# Antibody substitutions against a Bacillus DUF3081 domain-containing protein

Target sequence, possibly one domain of the protein: MSVNHTKTMLETLKEYPTCEISLTFKHDDGTPLFSICYQKNGYQITCLRSFITKTYNDIECTISVIDKALQNSYEKPLVNLN

Starting antibody Fv: VH: QVQLQESGPGLVKPSETLSLTCTVSGGPVLSSNHQWGWIRQPPGKGLEWIGSINYNRYTYYNPSLKSRVTISVDTSKNQFSLKMNSMTAADTAVYYCARERLSQGPSNLDDTGNMTEYWGQGTLVTVSS VL: QSALTQPPSVSGAPGQRVAISCTGSSADIDVEMAAHWYQQLPRTAPKLLIYGSNERPSGVPDRFSGSQSGTSASLVITGLQPEDEADYFCQSFDLIDSSDVFGTGTKVTVL

Folding the sequences together gives this model.
């Protein structure tokens, strides 16, 4: 998935600012890694192994973090309605 | 009191598969607040997380090891296991099994996630011809 | 790239204060959310010493404390005792890889 697609997906999350939608990232074997939604003026990332959550307020920092995950995962993120 | 005990061979030949088992006593091996992990320490060096298995049986692995590691659970024996293929001399280490804590749920921030609460005593695995 | 950087060694005389730093090597390893500390006495398994930046399990003396600020965490030992001579490891996680990350380890020497 390209950097432009990542940015577009994150901008779309921001249009739903109470976590109405989320993206779920998985390994190519289907193992869940983390989810991301937009809430409270930031991108909320939740680890799906431990359920630890961190909020990133800067979209460019968030893109950088997500791009590392795409190098380690071959599945496209899934959109979930919350 | 939860207790963890590693068992398995102390010597493995190069290219062979390591198989270790951790026996859990004092609590069930599948529990929604916990997960179970393997960590190793080469002699005189630091700690390296190998992987973990959670109560939903999802497995999470160190990316540098993922291609040759499998972790599984056997609830009938209250055990979890590590298999590591294609062992080399660089894999000589003390191997620990461990209980790890999960957060108290998705809606609560909890700074105890990924905490390694209990460690087994460790078992030395030497890879040698 | 998953590593937490610690000084290789620190030393102090009995009764002194020593501090051990733990710093994430990348933006996706964040000690601000979770920084745990383990003590490994010679020839023993590690044991949990500090969790959640500054919480002590039962049985850990209050001369051990933790703190964190920004991307760094610290373990502080006050009133250093000879039995505190050990290796100390921090731990956090890589949020994106869902991986545990340990520090490089610090040997504490009591002079």
């Amino acid at each position: 998935m390209s950097v432009n697609h990542t940015k577009t997906m994150l901008e779309t999350l921001k249009e739903y600012p109470t976590c109405e939608i989320s993206l779920t990232f998985k390994h190519d074997d289907g193992t869940p890694l983390f989810s991301i939604c937009y809430q409270k003026n930031g991108y909320q990332i939740t680890c799906l192994r431990s359920f630890i959550t961190k909020t990133y307020n800067d979209i460019e920092c968030t893109i950088s973090v997500i791009d590392k995950a795409l190098q380690n995962s071959y599945e496209k993120p899934l959109v979930n309605l919350n | 009191q939860v207790q963890l005990q590693e068992s398995g061979p102390g010597l493995v030949k190069p290219s062979e598969t390591l198989s270790l088992t951790c026996t859990v006593s004092g609590g069930p091996v599948l529990s929604s607040n916990h997960q179970w992990g393997w960590i190793r320490q080469p002699p005189g060096k630091g700690l390296e997380w190998i992987g973990s298995i959670n109560y939903n049986r999802y497995t999470y692995y160190n990316p540098s090891l993922k291609s040759r590691v499998t972790i599984s659970v056997d609830t009938s024996k209250n055990q979890f296991s590590l298999k590591m293929n294609s062992m080399t001399a660089a894999d000589t280490a003390v191997y620990y099994c461990a209980r790890e804590r999960l957060s108290q749920g998705p809606s609560n921030l909890d700074d105890t996630g990924n905490m390694t609460e209990y460690w087994g005593q460790g078992t030395l695995v030497t890879v040698s011809s | 790239q998953s590593a937490l950087t610690q000084p290789p060694s620190v030393s102090g005389a009995p009764g002194q204060r020593v501090a051990i730093s733990c710093t994430g090597s990348s933006a996706d390893i964040d000690v601000e959310m979770a920084a745990h500390w383990y003590q490994q006495l010679p020839r023993t398994a590690p044991k949990l010493l500090i969790y959640g930046s500054n919480e002590r399990p039962s049985g850990v003396p209050d001369r051990f404390s933790g703190s964190q600020s920004g991307t760094s965490a610290s373990l502080v030992i006050t009133g250093l005792q000879p039995e505190d001579e050990a290796d100390y490891f921090c731990q956090s996680f890589d949020l994106i890889d869902s991986s545990d990350v340990f520090g490089t380890g610090t040997k504490v020497t009591v002079l």

The site on the target centers on the loop from Leu48 to Ser50 and the strand residues around it, including Phe34, Ile45, Cys47, Phe51, Ile52 and Lys54. It extends to a second loop at Thr31 and Pro32 and a helix bearing Val65, Lys68 and Ala69. At the start, target Arg49 forms salt bridges with heavy-chain Glu100 and light-chain Asp100. Numbering runs sequentially along each chain rather than by an antibody scheme.

All structures and effects here are computed predictions, and no binding has been measured.

## Round 1: heavy-chain tyrosine 60 to serine and leucine 109 to valine

Heavy-chain Tyr60, in CDR-H2, lies against target Thr31 and Arg49 and hydrogen bonds to the Pro32 backbone. Leu109, in CDR-H3, only grazes target Thr53. Together the substitutions are predicted to impair binding severely, and the starting design remains the running best.

The variant cannot be placed with confidence. Losing the tyrosine ring is the likelier cause, since serine cannot span the same surface, but the two substitutions are not separated.

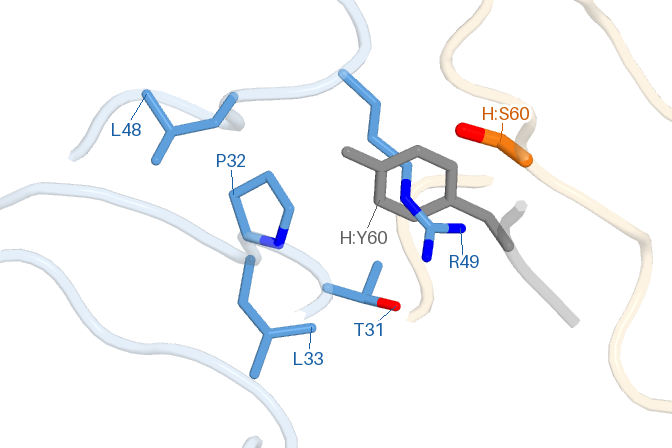
Heavy-chain tyrosine 60 to serine near target Thr31, Pro32 and Arg49, with the old side chain gray, the new one orange and target residues blue. Throughout, dashed lines are the polar contacts of just the one model drawn; a bond that most other predictions lack is treated as absent in the text.

## Round 2: light-chain serine 98 to tyrosine

Light-chain Ser98, in CDR-L3, hydrogen bonds to the target Leu33 backbone and rests on Arg49, which its own backbone also hydrogen bonds. The modelled interaction gets weaker, so tyrosine is dropped.

No reliable pose emerges. A large ring probably does not fit this close to the target's backbone.

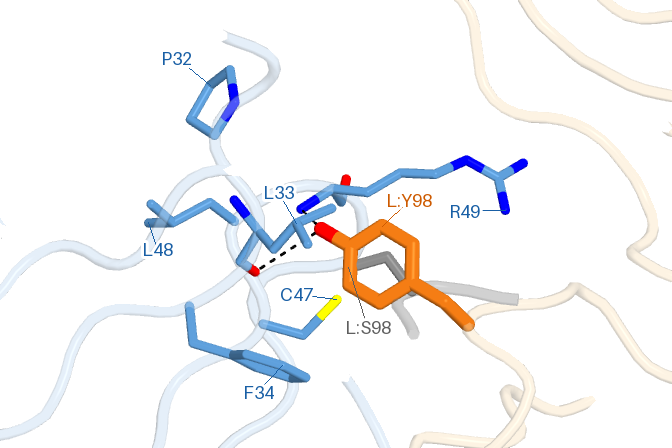
Light-chain serine 98 to tyrosine, beside target Leu33, Phe34, Cys47 and Arg49.

## Round 3: heavy-chain threonine 59 to glutamate

Heavy-chain Thr59, in CDR-H2, makes only glancing contact with target Thr31. The predicted effect is neutral, and the running best stands.

Glutamate is just as marginal and finds no charged partner. Elsewhere, heavy-chain Asn114 meets target Ser50 and light-chain Leu95 meets Ile52, without evident benefit.

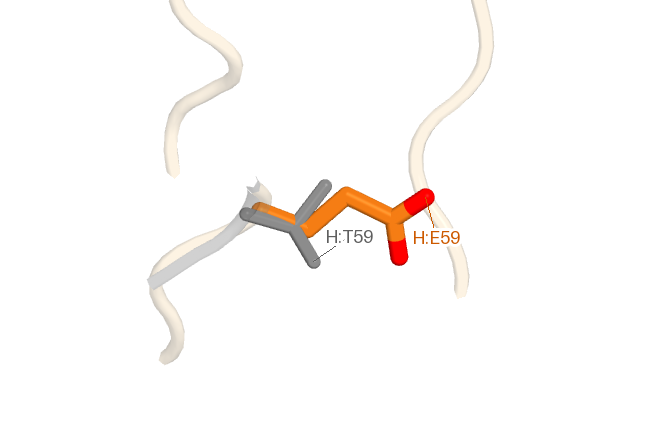
Heavy-chain threonine 59 to glutamate, with no target residue near enough to draw.

## Round 4: heavy-chain serine 103 to alanine

Heavy-chain Ser103, in CDR-H3, hydrogen bonds to the target Ser50 backbone through both its backbone and its hydroxyl. Predicted binding hardly moves, and serine stays.

Alanine keeps the bond between backbones, which suggests that the hydroxyl adds little.

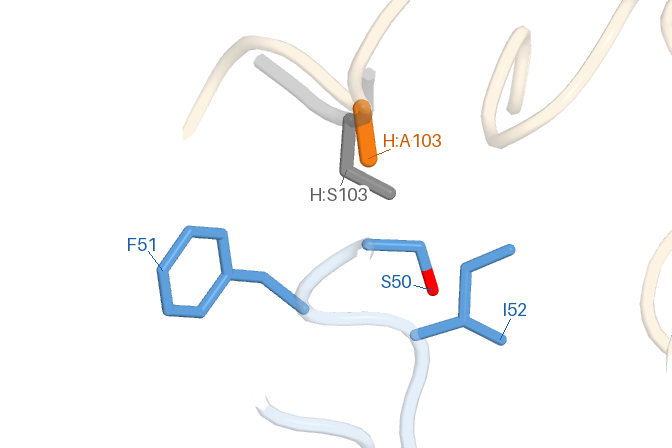
Heavy-chain serine 103 to alanine, next to target Ser50, Phe51 and Ile52.

## Round 5: light-chain serine 98 to valine

Light-chain Ser98 still contacts target Arg49 and the Leu33 backbone. This substitution is predicted to strengthen binding, and the variant becomes the running best.

Valine gives up the bond to Leu33 but keeps both the packing and the backbone bond with Arg49. A compact nonpolar group may suit the arginine's aliphatic stem without the crowding expected of tyrosine. The gain comes despite lost packing of heavy-chain Gln35 on Arg49 and of light-chain Ile96 on target Phe34 and Ile45.

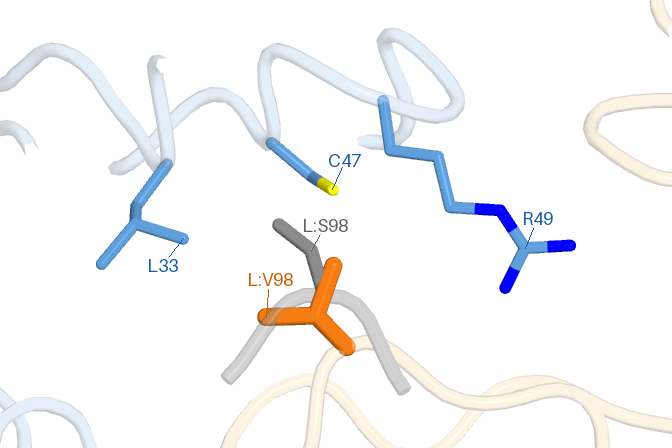
Light-chain serine 98 to valine, among target Leu33, Cys47 and Arg49.

## Round 6: heavy-chain glutamine 35 to glutamate and proline 106 to lysine

Heavy-chain Gln35, in CDR-H1, now only brushes target Arg49, while Pro106, in CDR-H3, rests on Thr53. The modelled interaction is essentially unchanged, and neither substitution is kept.

Glu35 packs against Arg49 and forms a salt bridge with it, but Lys106 makes no lasting target contact. The gain and loss may cancel, or an arginine already paired with acids may profit little from another.

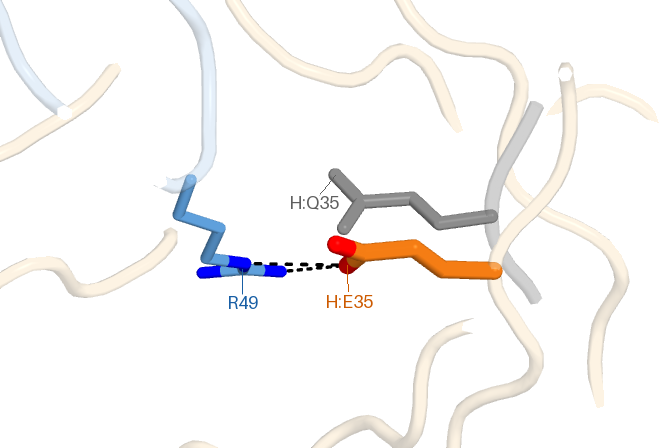
Heavy-chain glutamine 35 to glutamate, facing target Arg49.

## Round 7: heavy-chain asparagine 114 to arginine

Heavy-chain Asn114, in CDR-H3, sits against target Ser50. The predicted effect is strongly negative, so the running best keeps asparagine.

The complex has no dependable pose. A long, positive side chain here would lie near target Arg49, making repulsion and crowding plausible causes.

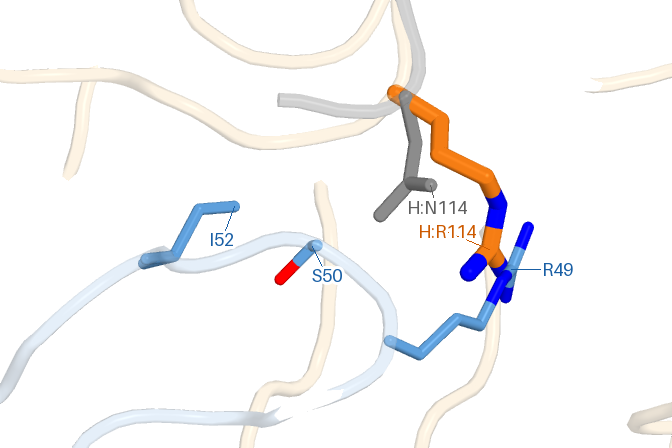
Heavy-chain asparagine 114 to arginine, laid onto the earlier design's pose near target Arg49, Ser50 and Ile52.

## Round 8: light-chain aspartate 30 to tyrosine and phenylalanine 93 to methionine

Light-chain Asp30, in CDR-L1, just reaches target Lys54. Phe93, in CDR-L3, covers target Cys47, Arg49, Ser50 and Ile52. The pair is predicted to weaken binding and is discarded.

Met93 touches the same residues, Tyr30 packs on target Lys68, and heavy-chain Ser103 loses its packing on Phe51. Removing an acid near Lys54 or trading a rigid ring for a flexible chain could each be costly, but the contacts do not settle it.

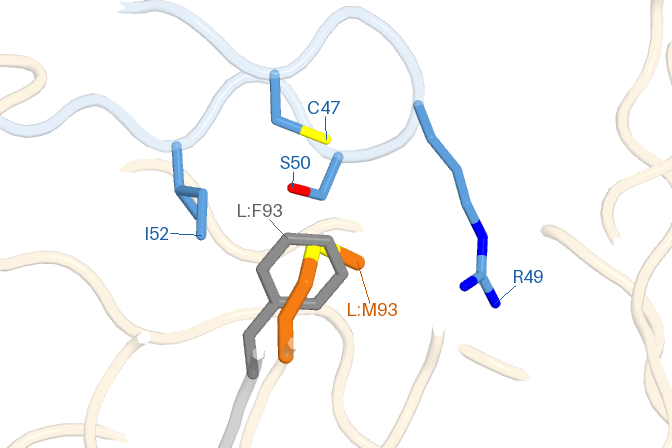
Light-chain phenylalanine 93 to methionine, against target Cys47, Arg49, Ser50 and Ile52.

## Round 9: light-chain leucine 95 to phenylalanine and serine 99 to alanine

In CDR-L3, light-chain Leu95 packs against target Cys47, and Ser99 skims Arg49. The modelled interaction gets stronger, and both substitutions enter the running best.

Phe95 spreads across target Phe34, Ile45, Cys47, Ile52 and Lys54, while Ala99 stays peripheral. Heavy-chain Leu102 also gains target Ser50 and Phe51, and light-chain Val98 gains Phe34. Fuller coverage of the largely hydrophobic strand surface is a likely explanation, although phenylalanine is not tested alone.

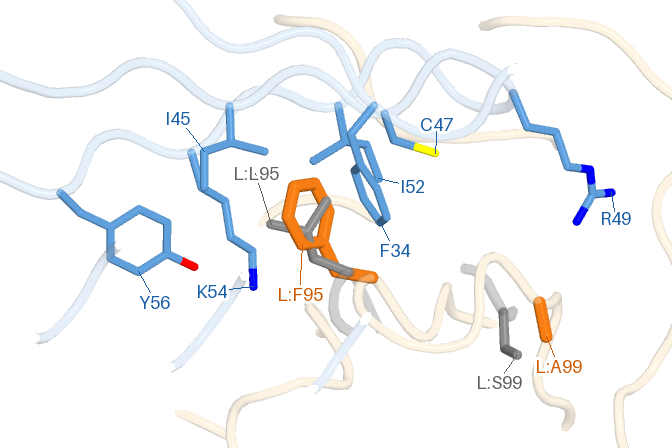
Light-chain leucine 95 to phenylalanine and serine 99 to alanine, with target Phe34, Ile45, Cys47, Arg49, Ile52 and Lys54.

## Round 10: heavy-chain aspartate 111 to phenylalanine and light-chain phenylalanine 95 to aspartate

Heavy-chain Asp111, in CDR-H3, lightly touches target Ser50, Phe51 and Ile52. Light-chain Phe95 covers the strand patch around Ile45 and Cys47. Predicted binding falls sharply, and the running best is unchanged.

The pose becomes too uncertain to read contacts from. Aspartate would put a charge on a mostly nonpolar surface, a probable penalty, though the bulk of Phe111 may contribute.

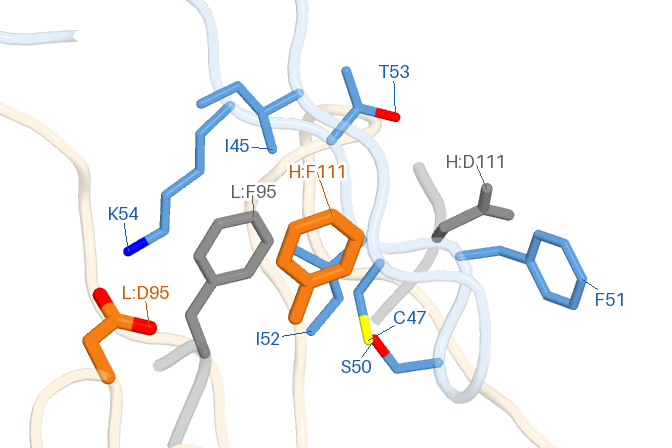
Light-chain phenylalanine 95 to aspartate and heavy-chain aspartate 111 to phenylalanine, laid onto the earlier design's pose near target Ile45, Cys47, Phe51 and Ile52.

## Round 11: heavy-chain asparagine 114 to valine and light-chain phenylalanine 93 to aspartate

Heavy-chain Asn114 now sits at the fringe of target Arg49 and Ser50, and light-chain Phe93 packs on these as well as Cys47 and Ile52. The predicted effect is negligible, and the pair is set aside.

Val114 packs on Arg49 and Ser50. Asp93 keeps Ile52 and forms a salt bridge with Arg49, while light-chain Val98 loses its backbone bond to that arginine. The new contacts may roughly repay the loss of this bond and the ring.

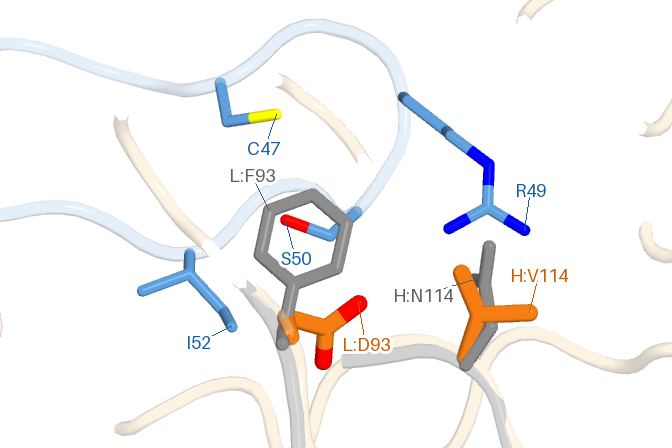
Light-chain phenylalanine 93 to aspartate and heavy-chain asparagine 114 to valine, around target Cys47, Arg49, Ser50 and Ile52.

## Round 12: heavy-chain aspartate 111 to proline and light-chain valine 31 to aspartate

Heavy-chain Asp111 has only faint contact with target Ser50 through Ile52, and light-chain Val31, in CDR-L1, has no steady target contact. The substitutions are predicted to improve binding, giving a new running best.

Pro111 packs against target Phe51, whereas Asp31 finds no stable partner. Light-chain Ile96 gains target Val65, and heavy-chain Gln35 loses a hydrogen bond to the Arg49 backbone. Proline may suit an aromatic neighbor better than a charge does and may stiffen the loop, but an indirect contribution from Asp31 remains possible.

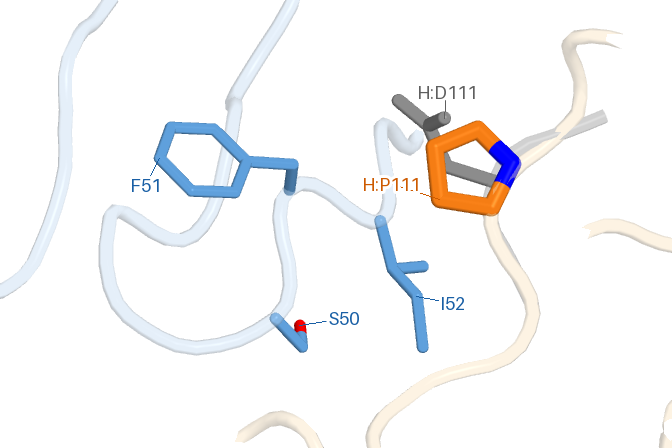
Heavy-chain aspartate 111 to proline, alongside target Ser50, Phe51 and Ile52.

## Round 13: light-chain proline 57 to valine

Light-chain Pro57, in CDR-L2, has no persistent contact with the target. The modelled interaction stays level, and proline is retained.

Valine makes no contact either, as expected for a position outside the interface.

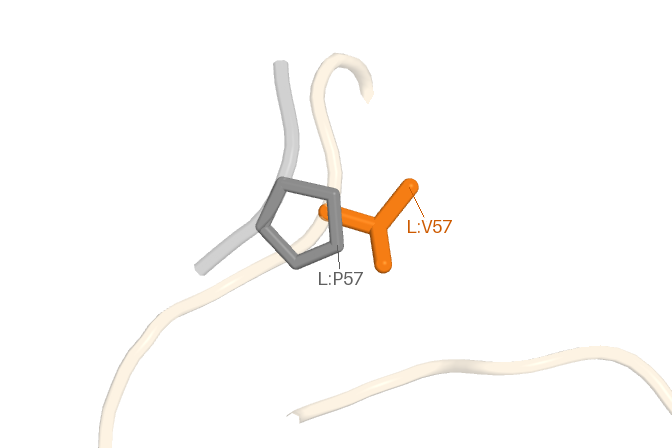
Light-chain proline 57 to valine, with no target residue within drawing distance.

## Round 14: light-chain aspartate 97 to asparagine

Light-chain Asp97, in CDR-L3, bonds with target Lys68 and Asn72 in the starting design but has no steady partner in the running best. Predicted binding is about the same, so aspartate remains.

Asparagine is equally unengaged, suggesting that the charge matters little in this pose.

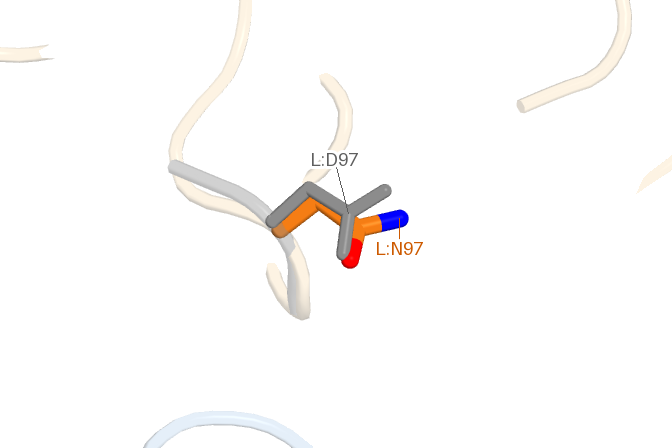
Light-chain aspartate 97 to asparagine, with no target residue close enough to show.

## Round 15: heavy-chain asparagine 114 to arginine and light-chain phenylalanine 93 to aspartate

Heavy-chain Asn114 grazes target Arg49, and light-chain Phe93 lies on Cys47, Ser50 and Ile52. The modelled interaction gets much weaker, and the pair is rejected.

Asp93 forms a salt bridge with Arg49 and a hydrogen bond with Ser50, but Arg114 presses against Arg49, bringing like charges together. Heavy-chain Pro111 also loses its packing on target Phe51, and light-chain Phe95 loses Ile52. Arginine is the likely cause: in earlier backgrounds it is predicted to be damaging alone, while Asp93 is tolerated alongside Val114.

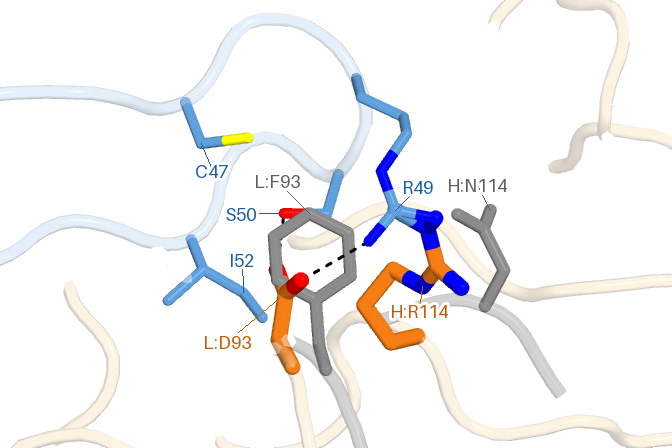
Light-chain phenylalanine 93 to aspartate and heavy-chain asparagine 114 to arginine, near target Cys47, Arg49, Ser50 and Ile52.

## Round 16: heavy-chain asparagine 114 to arginine and light-chain methionine 33 to aspartate

Heavy-chain Asn114 is again just within reach of target Arg49, and light-chain Met33, in CDR-L1, makes no regular target contact. A large negative effect is predicted, and neither substitution is carried forward.

The antibody shifts, leaving Arg114 without a steady contact and Asp33 only brushing target Lys54. Despite new contacts elsewhere, heavy-chain Trp49 and Ser52 lose target Arg49, and Tyr58 loses Thr31. The shift may relieve repulsion between the arginines at the expense of these anchors.

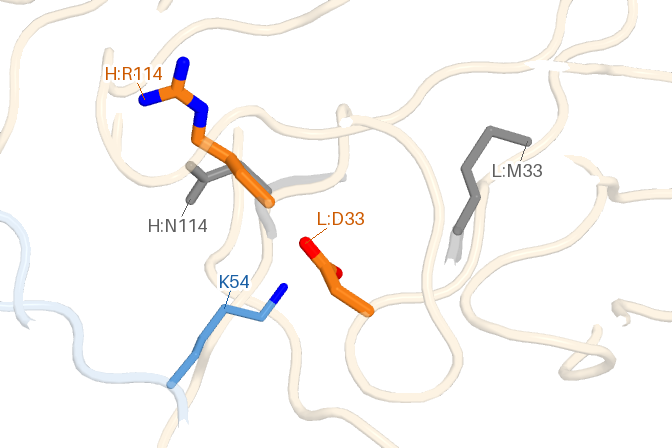
Heavy-chain asparagine 114 to arginine and light-chain methionine 33 to aspartate, with the old binder laid onto the new pose and target Lys54 drawn.

## Round 17: heavy-chain tyrosine 60 to alanine and light-chain isoleucine 96 to lysine

Heavy-chain Tyr60 packs on target Thr31, Leu33 and Arg49 and bonds to the Pro32 backbone. Light-chain Ile96, in CDR-L3, leans on target Val65, Lys68 and Ala69. The pair is predicted to weaken binding greatly, and the running best holds.

No convincing pose is found. Alanine removes the ring and its hydroxyl, while lysine puts a positive charge beside Lys68 and a nonpolar patch of helix. Either could be responsible.

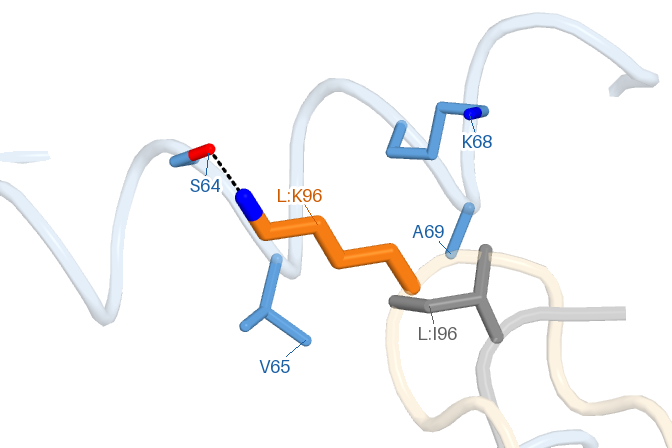
Light-chain isoleucine 96 to lysine, by target Ser64, Val65, Lys68 and Ala69.

## The overall best design and what the target favors

The overall best is the design from round 12: VH: QVQLQESGPGLVKPSETLSLTCTVSGGPVLSSNHQWGWIRQPPGKGLEWIGSINYNRYTYYNPSLKSRVTISVDTSKNQFSLKMNSMTAADTAVYYCARERLSQGPSNLDPTGNMTEYWGQGTLVTVSS VL: QSALTQPPSVSGAPGQRVAISCTGSSADIDDEMAAHWYQQLPRTAPKLLIYGSNERPSGVPDRFSGSQSGTSASLVITGLQPEDEADYFCQSFDFIDVADVFGTGTKVTVL

It carries heavy-chain Pro111 and light-chain Asp31, Phe95, Val98 and Ala99. Its interface is modelled with confidence, and it is predicted to bind far more strongly than the start.

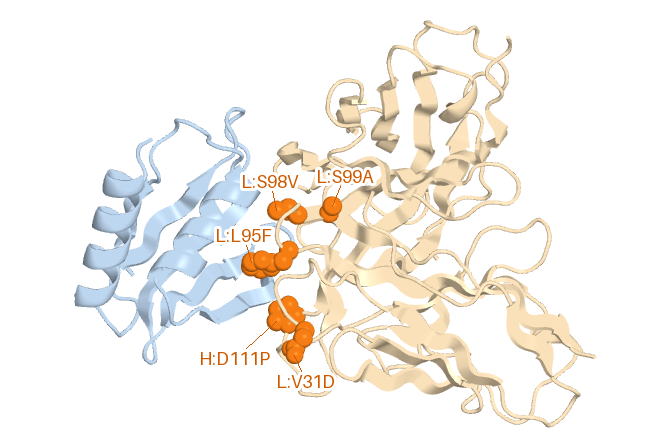
The whole final complex, with the target pale blue, the binder pale orange and side chains that differ from the start as orange spheres.

The predictions favor a binder that surrounds target Arg49. Heavy-chain Glu100 and light-chain Asp100 pair with its charge, heavy-chain Ser52 hydrogen bonds to it, and heavy-chain Trp49 and Tyr60 pack against it. Tyr58 and Tyr60 of the heavy chain also hold the loop at target Thr31 and Pro32. Light-chain position 98 does best with a compact nonpolar side chain such as valine.

Around that center, the predictions favor hydrophobic coverage: an aromatic ring at light-chain 95 over the target's strands, light-chain Ile96 against the helix, and heavy-chain Leu102 and Pro111 on target Phe51. Light-chain Phe93 covers target Cys47 and Ile52, although aspartate is tolerated there in one pairing. At the edge, light-chain Asp30 forms a salt bridge with target Lys54.

The clearest things to avoid are arginine at heavy-chain 114 and a residue as bulky as tyrosine at light-chain 98. Shrinking heavy-chain Tyr60 or placing a charge at light-chain 95 or 96 also looks unfavorable, though that evidence comes only from paired substitutions. Extra salt bridges to Arg49 bring no net predicted gain in the combinations tried.